# Substitutions in a minibinder against a PTS EIIA type-2 domain

The target is a PTS EIIA type-2 domain-containing protein from Coriobacteriales.

Target sequence: MSDFVQASHVFLDNPAKNVDEALEFLSRKAVELGVADDERAVLDAFKAREAEGTTGMMSGFAIPHAKSAAVKEATVMVVKFAGDVEWESMDDKPIVVAIALLVPGAEAGTTHLQLLSKVAVMLMDEGFRNDVLGATDEASIAERINSKLD

Starting binder sequence: NNMTPEELIKKIEELEKESREKYEEYIGKDSSELEPIFELARILAKSGQAKRLQRTVDWLRDVLEDIDAQQ

In silico complex, binder last:
Amino acid sequence: MSDFVQASHVFLDNPAKNVDEALEFLSRKAVELGVADDERAVLDAFKAREAEGTTGMMSGFAIPHAKSAAVKEATVMVVKFAGDVEWESMDDKPIVVAIALLVPGAEAGTTHLQLLSKVAVMLMDEGFRNDVLGATDEASIAERINSKLD
Amino acid sequence: NNMTPEELIKKIEELEKESREKYEEYIGKDSSELEPIFELARILAKSGQAKRLQRTVDWLRDVLEDIDAQQ
Repeated sequence: MSDFVQASHVFLDNPAKNVDEALEFLSRKAVELGVADDERAVLDAFKAREAEGTTGMMSGFAIPHAKSAAVKEATVMVVKFAGDVEWESMDDKPIVVAIALLVPGAEAGTTHLQLLSKVAVMLMDEGFRNDVLGATDEASIAERINSKLD
Repeated sequence: NNMTPEELIKKIEELEKESREKYEEYIGKDSSELEPIFELARILAKSGQAKRLQRTVDWLRDVLEDIDAQQ
């Protein structure tokens, strides 16, 4: 899966100010990219997961996820935000990057868990976090994530 | 209603044990595939503060729900 994340799935300088705006952006882009066919269903899935407990993880990273029949194939999308985002995190640090996981409803548990495990490895890697936080172009972020998905 | 840090730490351990057992039972794969999830949970829990421990419990509860859905 060395090209699982495409540069077109990475968005820089996003102006969202809170989690709701971030999830609305992700849901809109999922449909625009053809990854999903129902923006409201994707947004509802993101919100349903967020309501069970924050997806703001650590060191400025969040892992929002949507498990929905509206999602056509398992997809990772990345957003770097332009400024501070009001998003509760597990270490109380402000969120600046979201690595979003979208999975089709039929594959939700197994595919989601495998992706989540790989993203957990990414977040525990200080070099990975620094590379993403310092990156200035979409392709370099996509390549860095794809190197970890191998 | 409000769990103590000790109760929350124990709950984290119980969630990991149950998740590993059910992952092997329902999905039929080695639970070592979940090790990064549990390692991250231990990092998130290291402060010992009740609020952060509760967030970690909530996250692991969601992991277990995803596993349960595979039955």

All structures and binding effects described here are computed, not measured.

## Design 1

The starting binder, the first template, receives p.Ile27Leu, p.Ile37Asp, p.Leu44Val and p.Arg52Tyr. Its Ile27 grazes the target, Ile37 rests on target Leu116 and Ser117, Leu44 meets target Met58 and Met90, and Arg52 forms a salt bridge with target Asp92.

The design ranks far lower and yields no reliable pose. Placing a carboxylate beside a leucine and removing a salt bridge are both plausible causes.

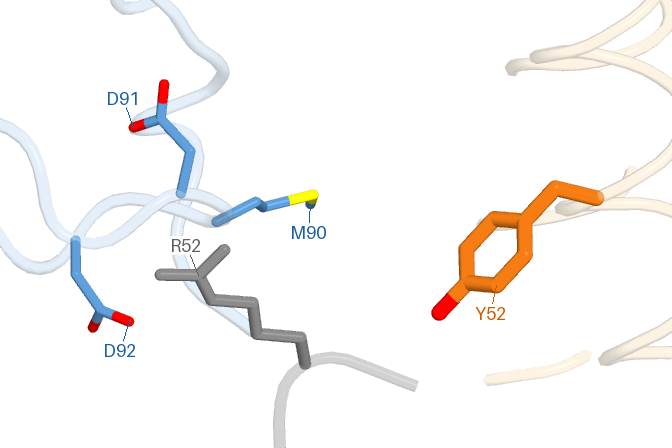
Substitution p.Arg52Tyr (old side chain gray, new orange), overlaid on the template pose beside target Met90, Asp91 and Asp92 (blue). Here and below, any dashes link polar atoms that lie close in one sampled model; the description keeps to bonds found in a majority of the models.

## Design 2

Substitutions p.Tyr23Phe, p.Lys29Glu and p.Leu34Gln alter a helix 1 tyrosine lying against target Leu113 and two residues that skim target Leu113, Gln114 and Ser117.

Predicted affinity falls sharply. No dependable complex emerges, and the modest original contacts do not explain so large a loss.

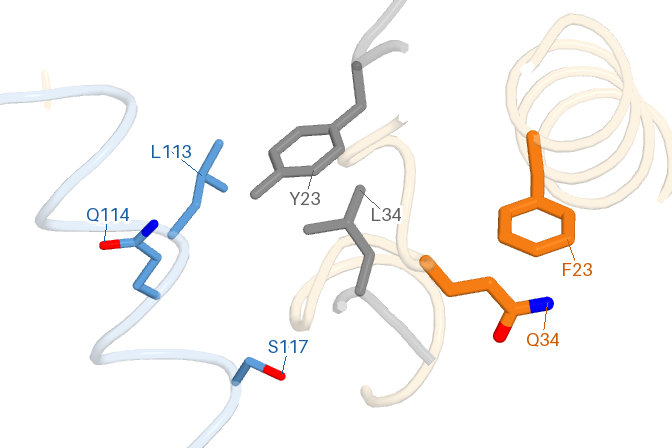
Substitutions p.Tyr23Phe and p.Leu34Gln on the template pose, near target Leu113, Gln114 and Ser117.

## Design 3

This design combines p.Lys29Tyr, p.Glu39Gln, p.Ile43Val and p.Arg55Ser. Binder Lys29 is peripheral, while Glu39 and Ile43 touch target Met124. Binder Arg55, on helix 3, pairs with target Glu88 and Asp92 and hydrogen-bonds to the Ser89 backbone in the same loop.

It ranks far below the template, with an uncertain pose. Serine probably cannot replace arginine's reach and charge at this acidic loop.

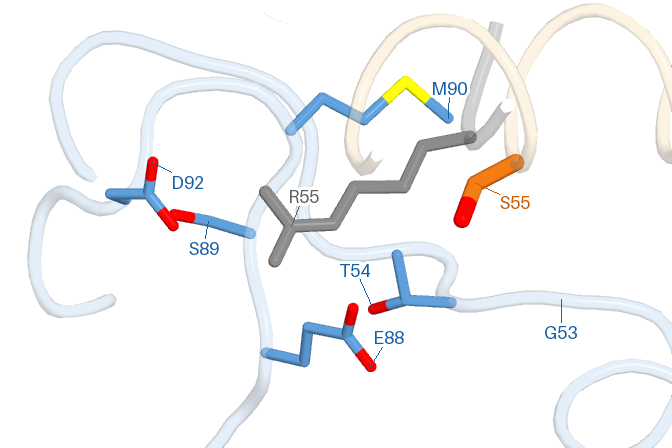
Substitution p.Arg55Ser on the template pose, near target Glu88, Ser89, Met90 and Asp92.

## Design 4

Here p.Arg55Lys accompanies p.Glu33Leu, p.Leu34Met and p.Glu39Val. Besides the arginine's salt bridges, these involve the bond from the binder's Glu33 backbone to target Ser117 and contacts around target Leu113 and Met124.

Predicted affinity again falls steeply, and the binder cannot be placed reliably. Positive charge alone may be insufficient at position 55, although the other substitutions could be responsible.

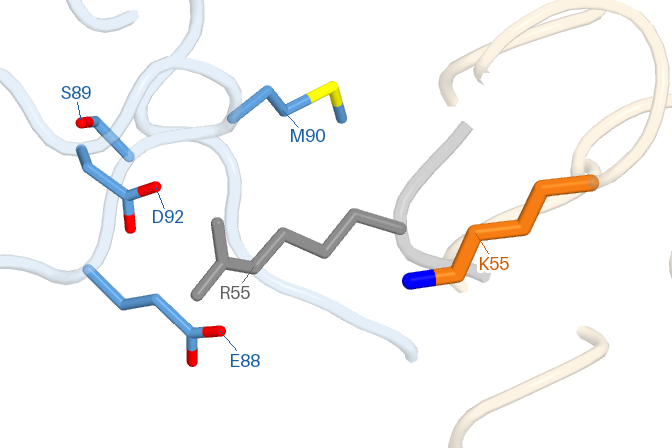
Substitution p.Arg55Lys on the template pose, facing target Glu88 and Asp92.

## Design 5

The substitutions are p.Leu40Phe, p.Arg55Tyr, p.Asp62Gln and p.Gln70Asn. Binder Leu40, on helix 2, sits against target Met58, Ala120 and Met124. Binder Arg55 holds the acidic loop, Asp62 pairs with target Arg49, and Gln70 bonds to target Thr110.

The design ranks lower. Phe40 additionally reaches target Met57 and Leu123, Tyr55 hydrogen-bonds to target Glu88, and Asn70 bonds to the backbone of target Gly109. Salt bridges vanish from binder positions 55, 62 and 66, probably outweighing the added packing.

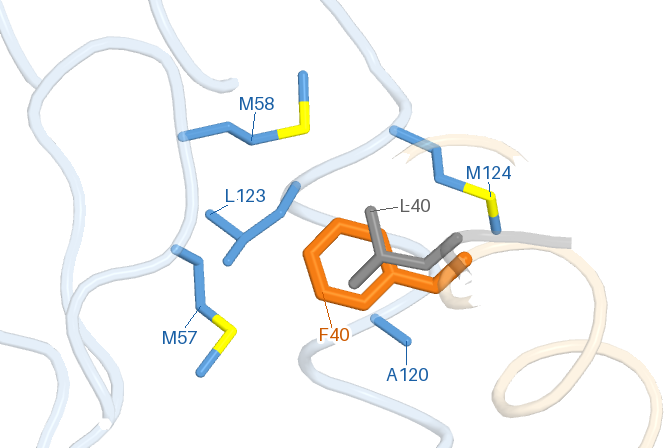
Substitution p.Leu40Phe among target Met57, Met58, Ala120, Leu123 and Met124.

## Design 6

Substitutions p.Leu40Phe, p.Leu44Ile and p.Asp62Glu change both leucines touching target Met58 and the aspartate paired with target Arg49.

Predicted affinity falls. Glu62 keeps the salt bridge and adds a hydrogen bond to target His65, but neither Phe40 nor Ile44 reaches target Met58, and binder Ile37 leaves target Leu116. Poorer hydrophobic fit is the likely cost.

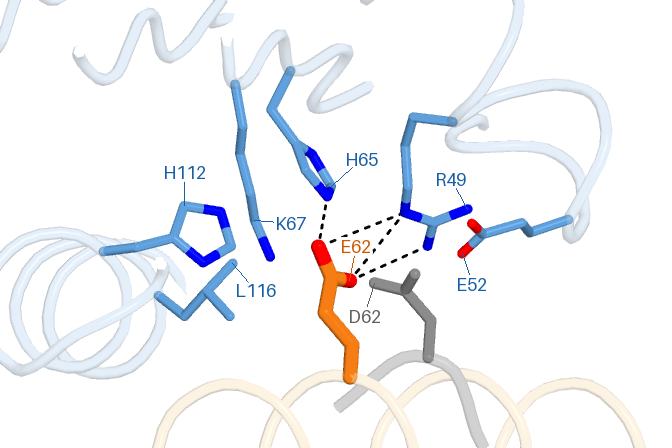
Substitution p.Asp62Glu near target Arg49, His65 and His112.

## Design 7

This design carries p.Lys29Arg, p.Glu39Ile, p.Leu40Met and p.Arg52Trp. In the template, Lys29 brushes target Gln114, Glu39 and Leu40 contact target Met124, and Arg52 bonds to target Asp92 and the Asp91 backbone.

It ranks far lower. Ile39 and Met40 preserve the packing, while Trp52 lies on the loop without either polar bond. That loss may dominate, even though binder Lys51 takes up target Asp92.

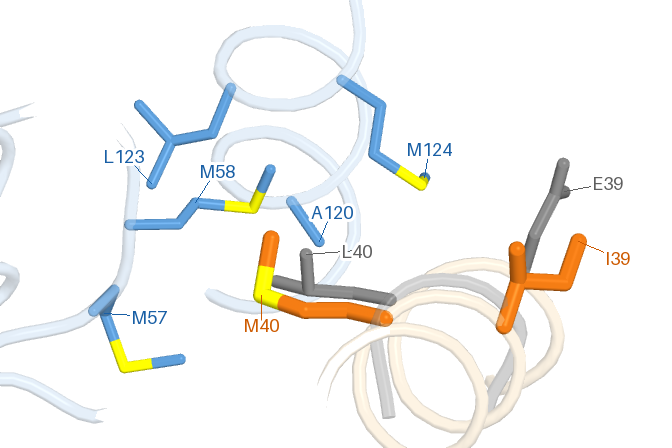
Substitutions p.Leu40Met and p.Glu39Ile near target Met58, Leu123 and Met124.

## Design 8

Peripheral p.Lys29Arg now joins p.Leu44Met, p.Trp59Phe and p.Asp62Ser. Binder Leu44 touches target Met58 and Met90, and Trp59 covers target Met57, Met90 and Leu116. Binder Asp62 pairs with target Arg49 but lies near the like charge of target Glu52.

Predicted affinity rises, and this design becomes the template. Ser62 hydrogen-bonds to both target Arg49 and Glu52, plausibly relieving repulsion. The smaller Phe59 retains target Met57 and Leu116, while flexible Met44 fits against target Met57 and Met90. The individual contributions cannot be separated.

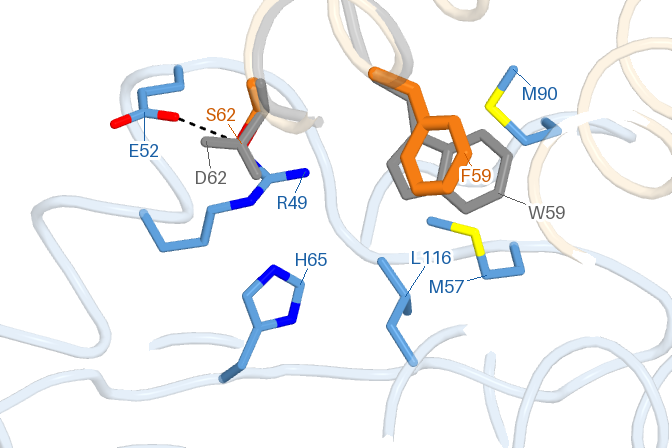
Substitutions p.Trp59Phe and p.Asp62Ser near target Arg49, Glu52, Met57 and Leu116.

## Design 9

Substitutions p.Glu33Lys, p.Leu40Val and p.Phe59Trp replace a glutamate now hydrogen-bonded to target Gln114, the leucine on target Ala120 and the ring on target Met57 and Leu116.

The result ranks far lower and lacks a trustworthy pose. Valine may underfill the site, and the charge reversal or restored tryptophan may add to the cost.

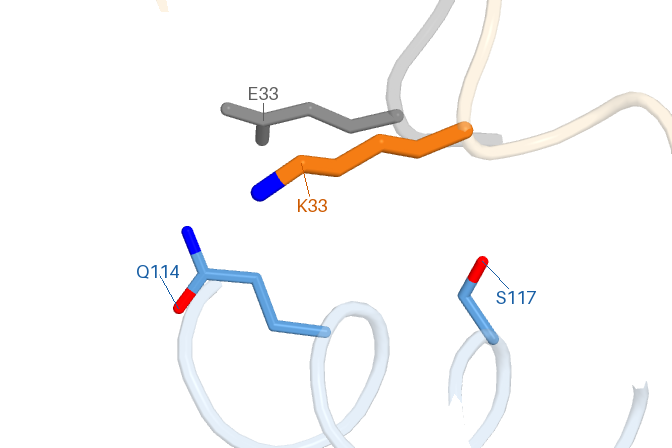
Substitution p.Glu33Lys on the template pose, beside target Gln114 and Ser117.

## Design 10

The template receives p.Tyr23Lys, p.Ile27Gln, p.Pro36Leu and p.Ser62Asp. Its Tyr23 and Ile27 meet target Leu113 and Thr110 respectively, Pro36 lies against target Ser117 and Val121, and Ser62 links target Arg49 and Glu52.

A large fall in predicted affinity follows, with no settled pose. Polar replacements on helix 1 probably sacrifice packing, and aspartate may restore the repulsion.

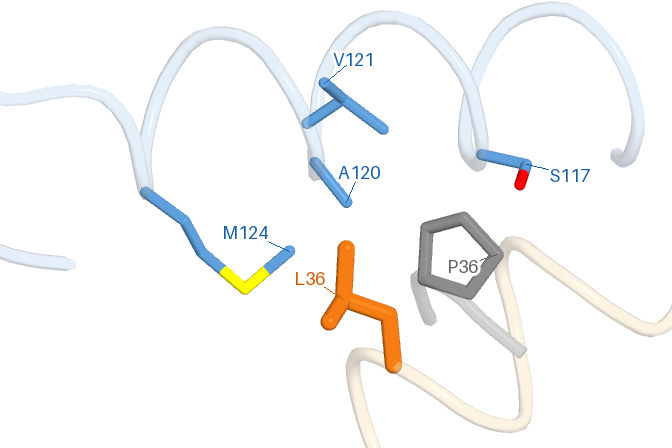
Substitution p.Pro36Leu on the template pose, near target Ser117 and Val121.

## Design 11

Substitutions p.Pro36Ile, p.Ile37Val and p.Ser62Tyr alter the pair resting on target Leu116, Ser117 and Val121, and the serine bonded to target Arg49 and Glu52.

This design also ranks far lower, its placement unresolved. As with leucine, isoleucine may be too bulky where proline approaches the target helix, though neither is tested alone.

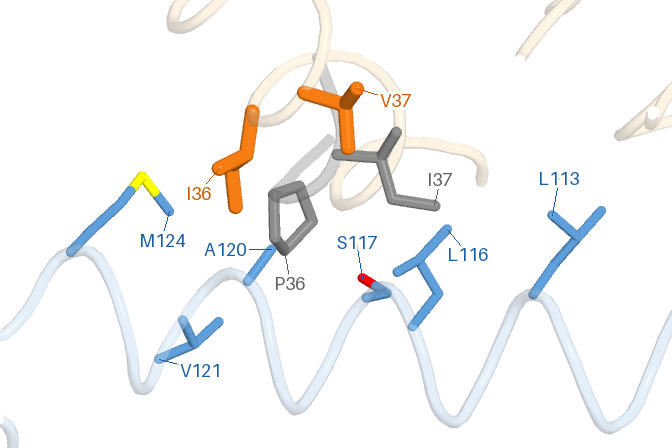
Substitutions p.Pro36Ile and p.Ile37Val on the template pose, against target Leu116, Ser117 and Val121.

## Design 12

Aromatic rings enter through p.Leu40Tyr, p.Thr56Phe and p.Val63Tyr. Binder Leu40 contacts target Met58, Ala120 and Met124, whereas Thr56 and Val63 only graze the target.

Predicted affinity falls greatly. Phe56 meets target Met90 and Tyr63 bonds to target Ser117, but Tyr40 loses target Ala120, binder Tyr23 leaves target Leu113, and binder Glu33 loses its hydrogen bonds. The added bulk seems to displace the binder.

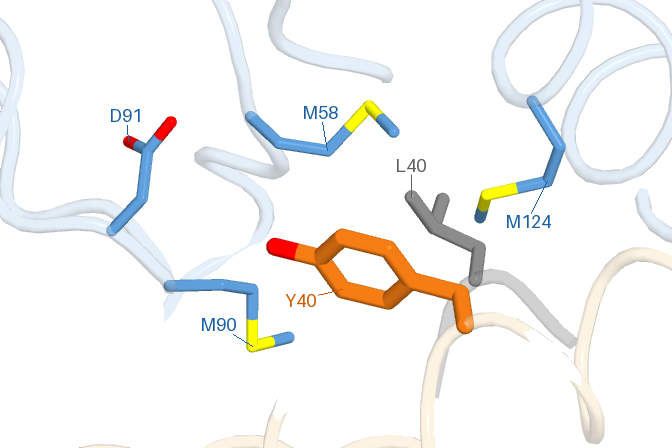
Substitution p.Leu40Tyr near target Met58 and Met124, with the template overlaid on the new pose.

## Design 13

Substitutions p.Tyr23Asn, p.Ile27Thr, p.Glu39Tyr and p.Gln70Asn replace residues touching target Leu113, Thr110, Met124 and Gly109, respectively.

The design ranks far lower, and no credible complex forms. Every replacement of binder Tyr23 accompanies such a loss, suggesting that tyrosine itself matters, although other substitutions are always present.

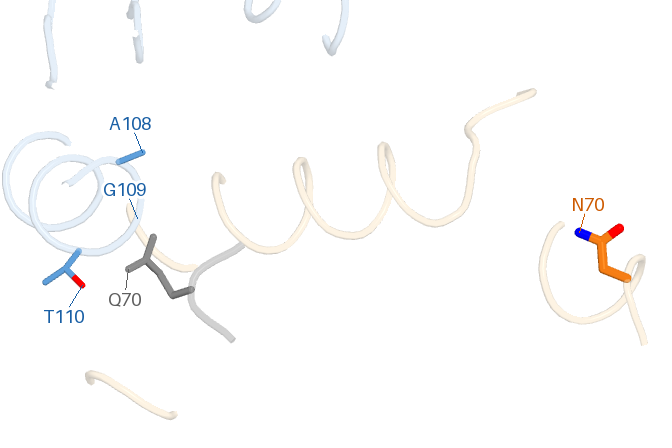
Substitution p.Gln70Asn on the template pose, beside target Ala108, Gly109 and Thr110.

## Design 14

This design introduces p.Glu39Gln, p.Arg52His and p.Thr56Val. Binder Glu39 touches target Met124, and Thr56 skims target Met90. Binder Arg52 bonds to the target backbone at Met90 and Asp91 and pairs with target Asp92.

It ranks higher and becomes the template. His52 hydrogen-bonds to target Asp92 and the Met90 backbone, while binder Lys51 gains a salt bridge to that aspartate and Met44 reaches target Met58. Gln39 and Val56 keep their predecessors' contacts. Compact, polar histidine may suit this loop better than tyrosine or tryptophan, but the gain belongs to the combination.

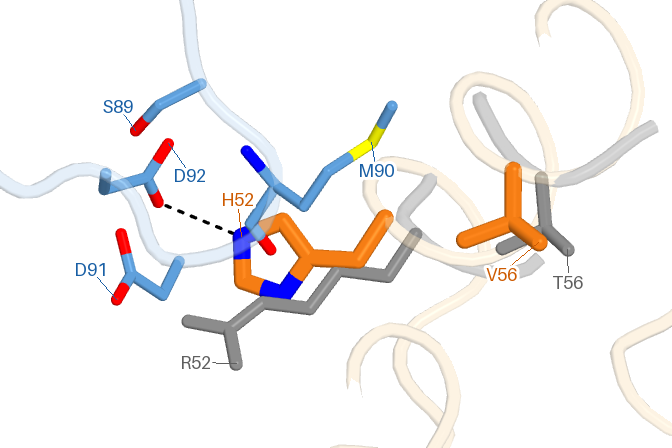
Substitutions p.Arg52His and p.Thr56Val beside target Met90, Asp91 and Asp92.

## Design 15

Substitutions p.Glu33Gln, p.Leu34Tyr and p.Ile37Ser alter residues facing the target helix from Leu113 to Ser117, and p.His52Arg replaces the histidine bonded to target Asp92.

Predicted affinity falls markedly, leaving the pose in doubt. Since earlier templates tolerate Arg52, the helix 2 changes are likelier causes, particularly the loss of isoleucine against target Leu116.

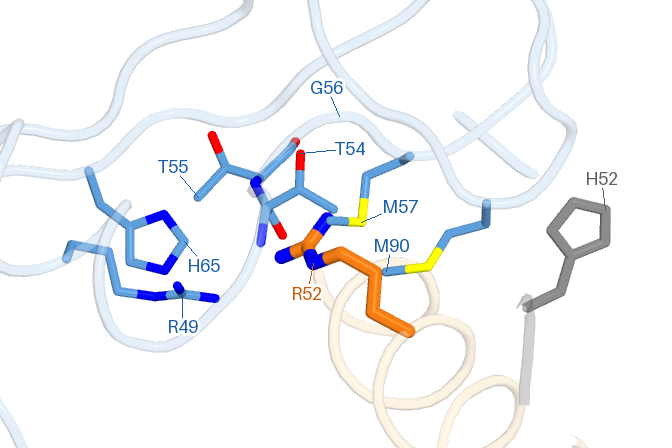
Substitution p.His52Arg on the template pose, with target Arg49, Thr54, Met57 and Met90.

## Design 16

The substitutions are p.Arg29His, p.Glu35Asp and p.Gln70Leu. Binder Arg29 brushes target Thr110 and Gln114, Glu35 has no persistent partner, and Gln70 rests on target Gly109.

Predicted affinity is essentially unchanged, and the template is retained. Leu70 adds contact with target Thr110, while His29 and Asp35 make no lasting contact. These edge positions appear to tolerate the changes.

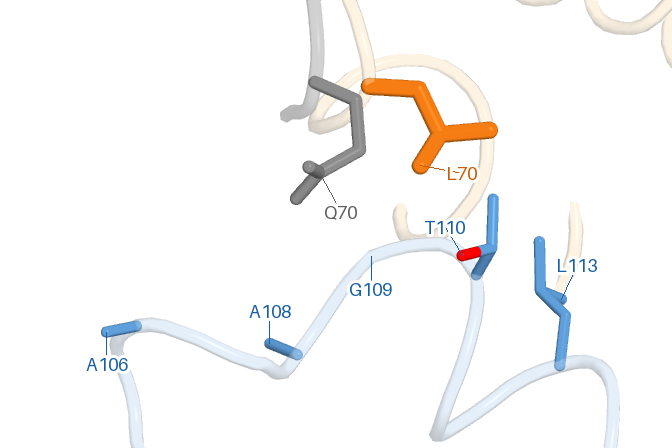
Substitution p.Gln70Leu near target Gly109 and Thr110.

## Design 17

This design combines p.Ile27Lys, p.Leu40Phe, p.Ile43Val and p.Met44Tyr. Binder Ile27 grazes target Gly109 and Thr110, while Leu40, Ile43 and Met44 converge on target Met58.

It ranks far lower. Lys27 meets target Thr110 and Phe40 adds target Met57, but Tyr44 exchanges that methionine for target Asp91. Val43 disengages, and binder Gln70 leaves target Gly109. Larger rings beside a shortened side chain probably fit the methionine patch unevenly.

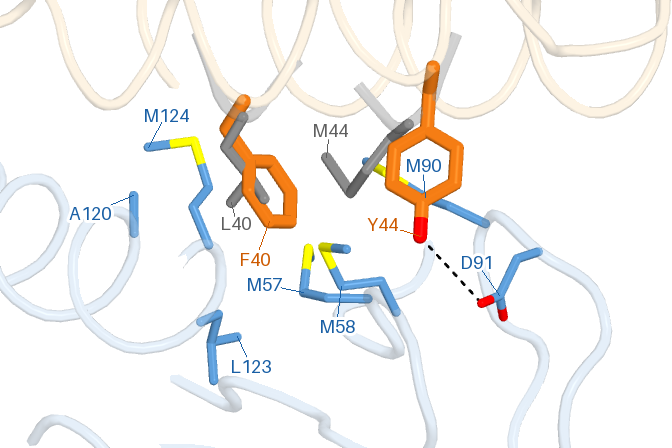
Substitutions p.Leu40Phe and p.Met44Tyr among target Met57, Met58, Met90, Asp91 and Met124.

## What the predictions favor

Design 14 ranks highest overall. It differs from the starting binder by p.Lys29Arg, p.Glu39Gln, p.Leu44Met, p.Arg52His, p.Thr56Val, p.Trp59Phe and p.Asp62Ser.

Final binder sequence: NNMTPEELIKKIEELEKESREKYEEYIGRDSSELEPIFQLARIMAKSGQAKHLQRVVDFLRSVLEDIDAQQ

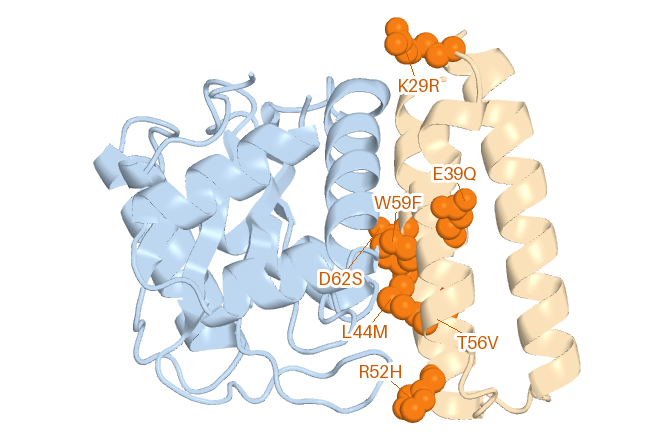
The final complex, with the target pale blue, the binder pale orange and side chains that differ from the start as orange spheres.

Because substitutions always come in groups, preferences at single positions remain inferences. The predictions favor a closely fitted hydrophobic center, with binder Leu40, Ile43, Met44 and Phe59 covering target Met57, Met58, Met90 and Met124. Alongside it, binder Tyr23, Pro36 and Ile37 line the target helix from Leu113 to Val121, and binder Glu33 supplies hydrogen bonds.

At the target's acidic loop, Glu88 to Asp92, they favor cations and hydrogen-bond donors: binder Lys51, His52 and Arg55. Small, neutral Ser62 suits the opposite charges of target Arg49 and Glu52, while binder Asp66 complements target Lys67 and His112.

They disfavor combinations that replace binder Tyr23, Pro36, Leu40 or Arg55, shorten Ile37 or Ile43, or put large aromatic rings at positions 44 or 52. Extra bulk often adds contacts without raising predicted affinity.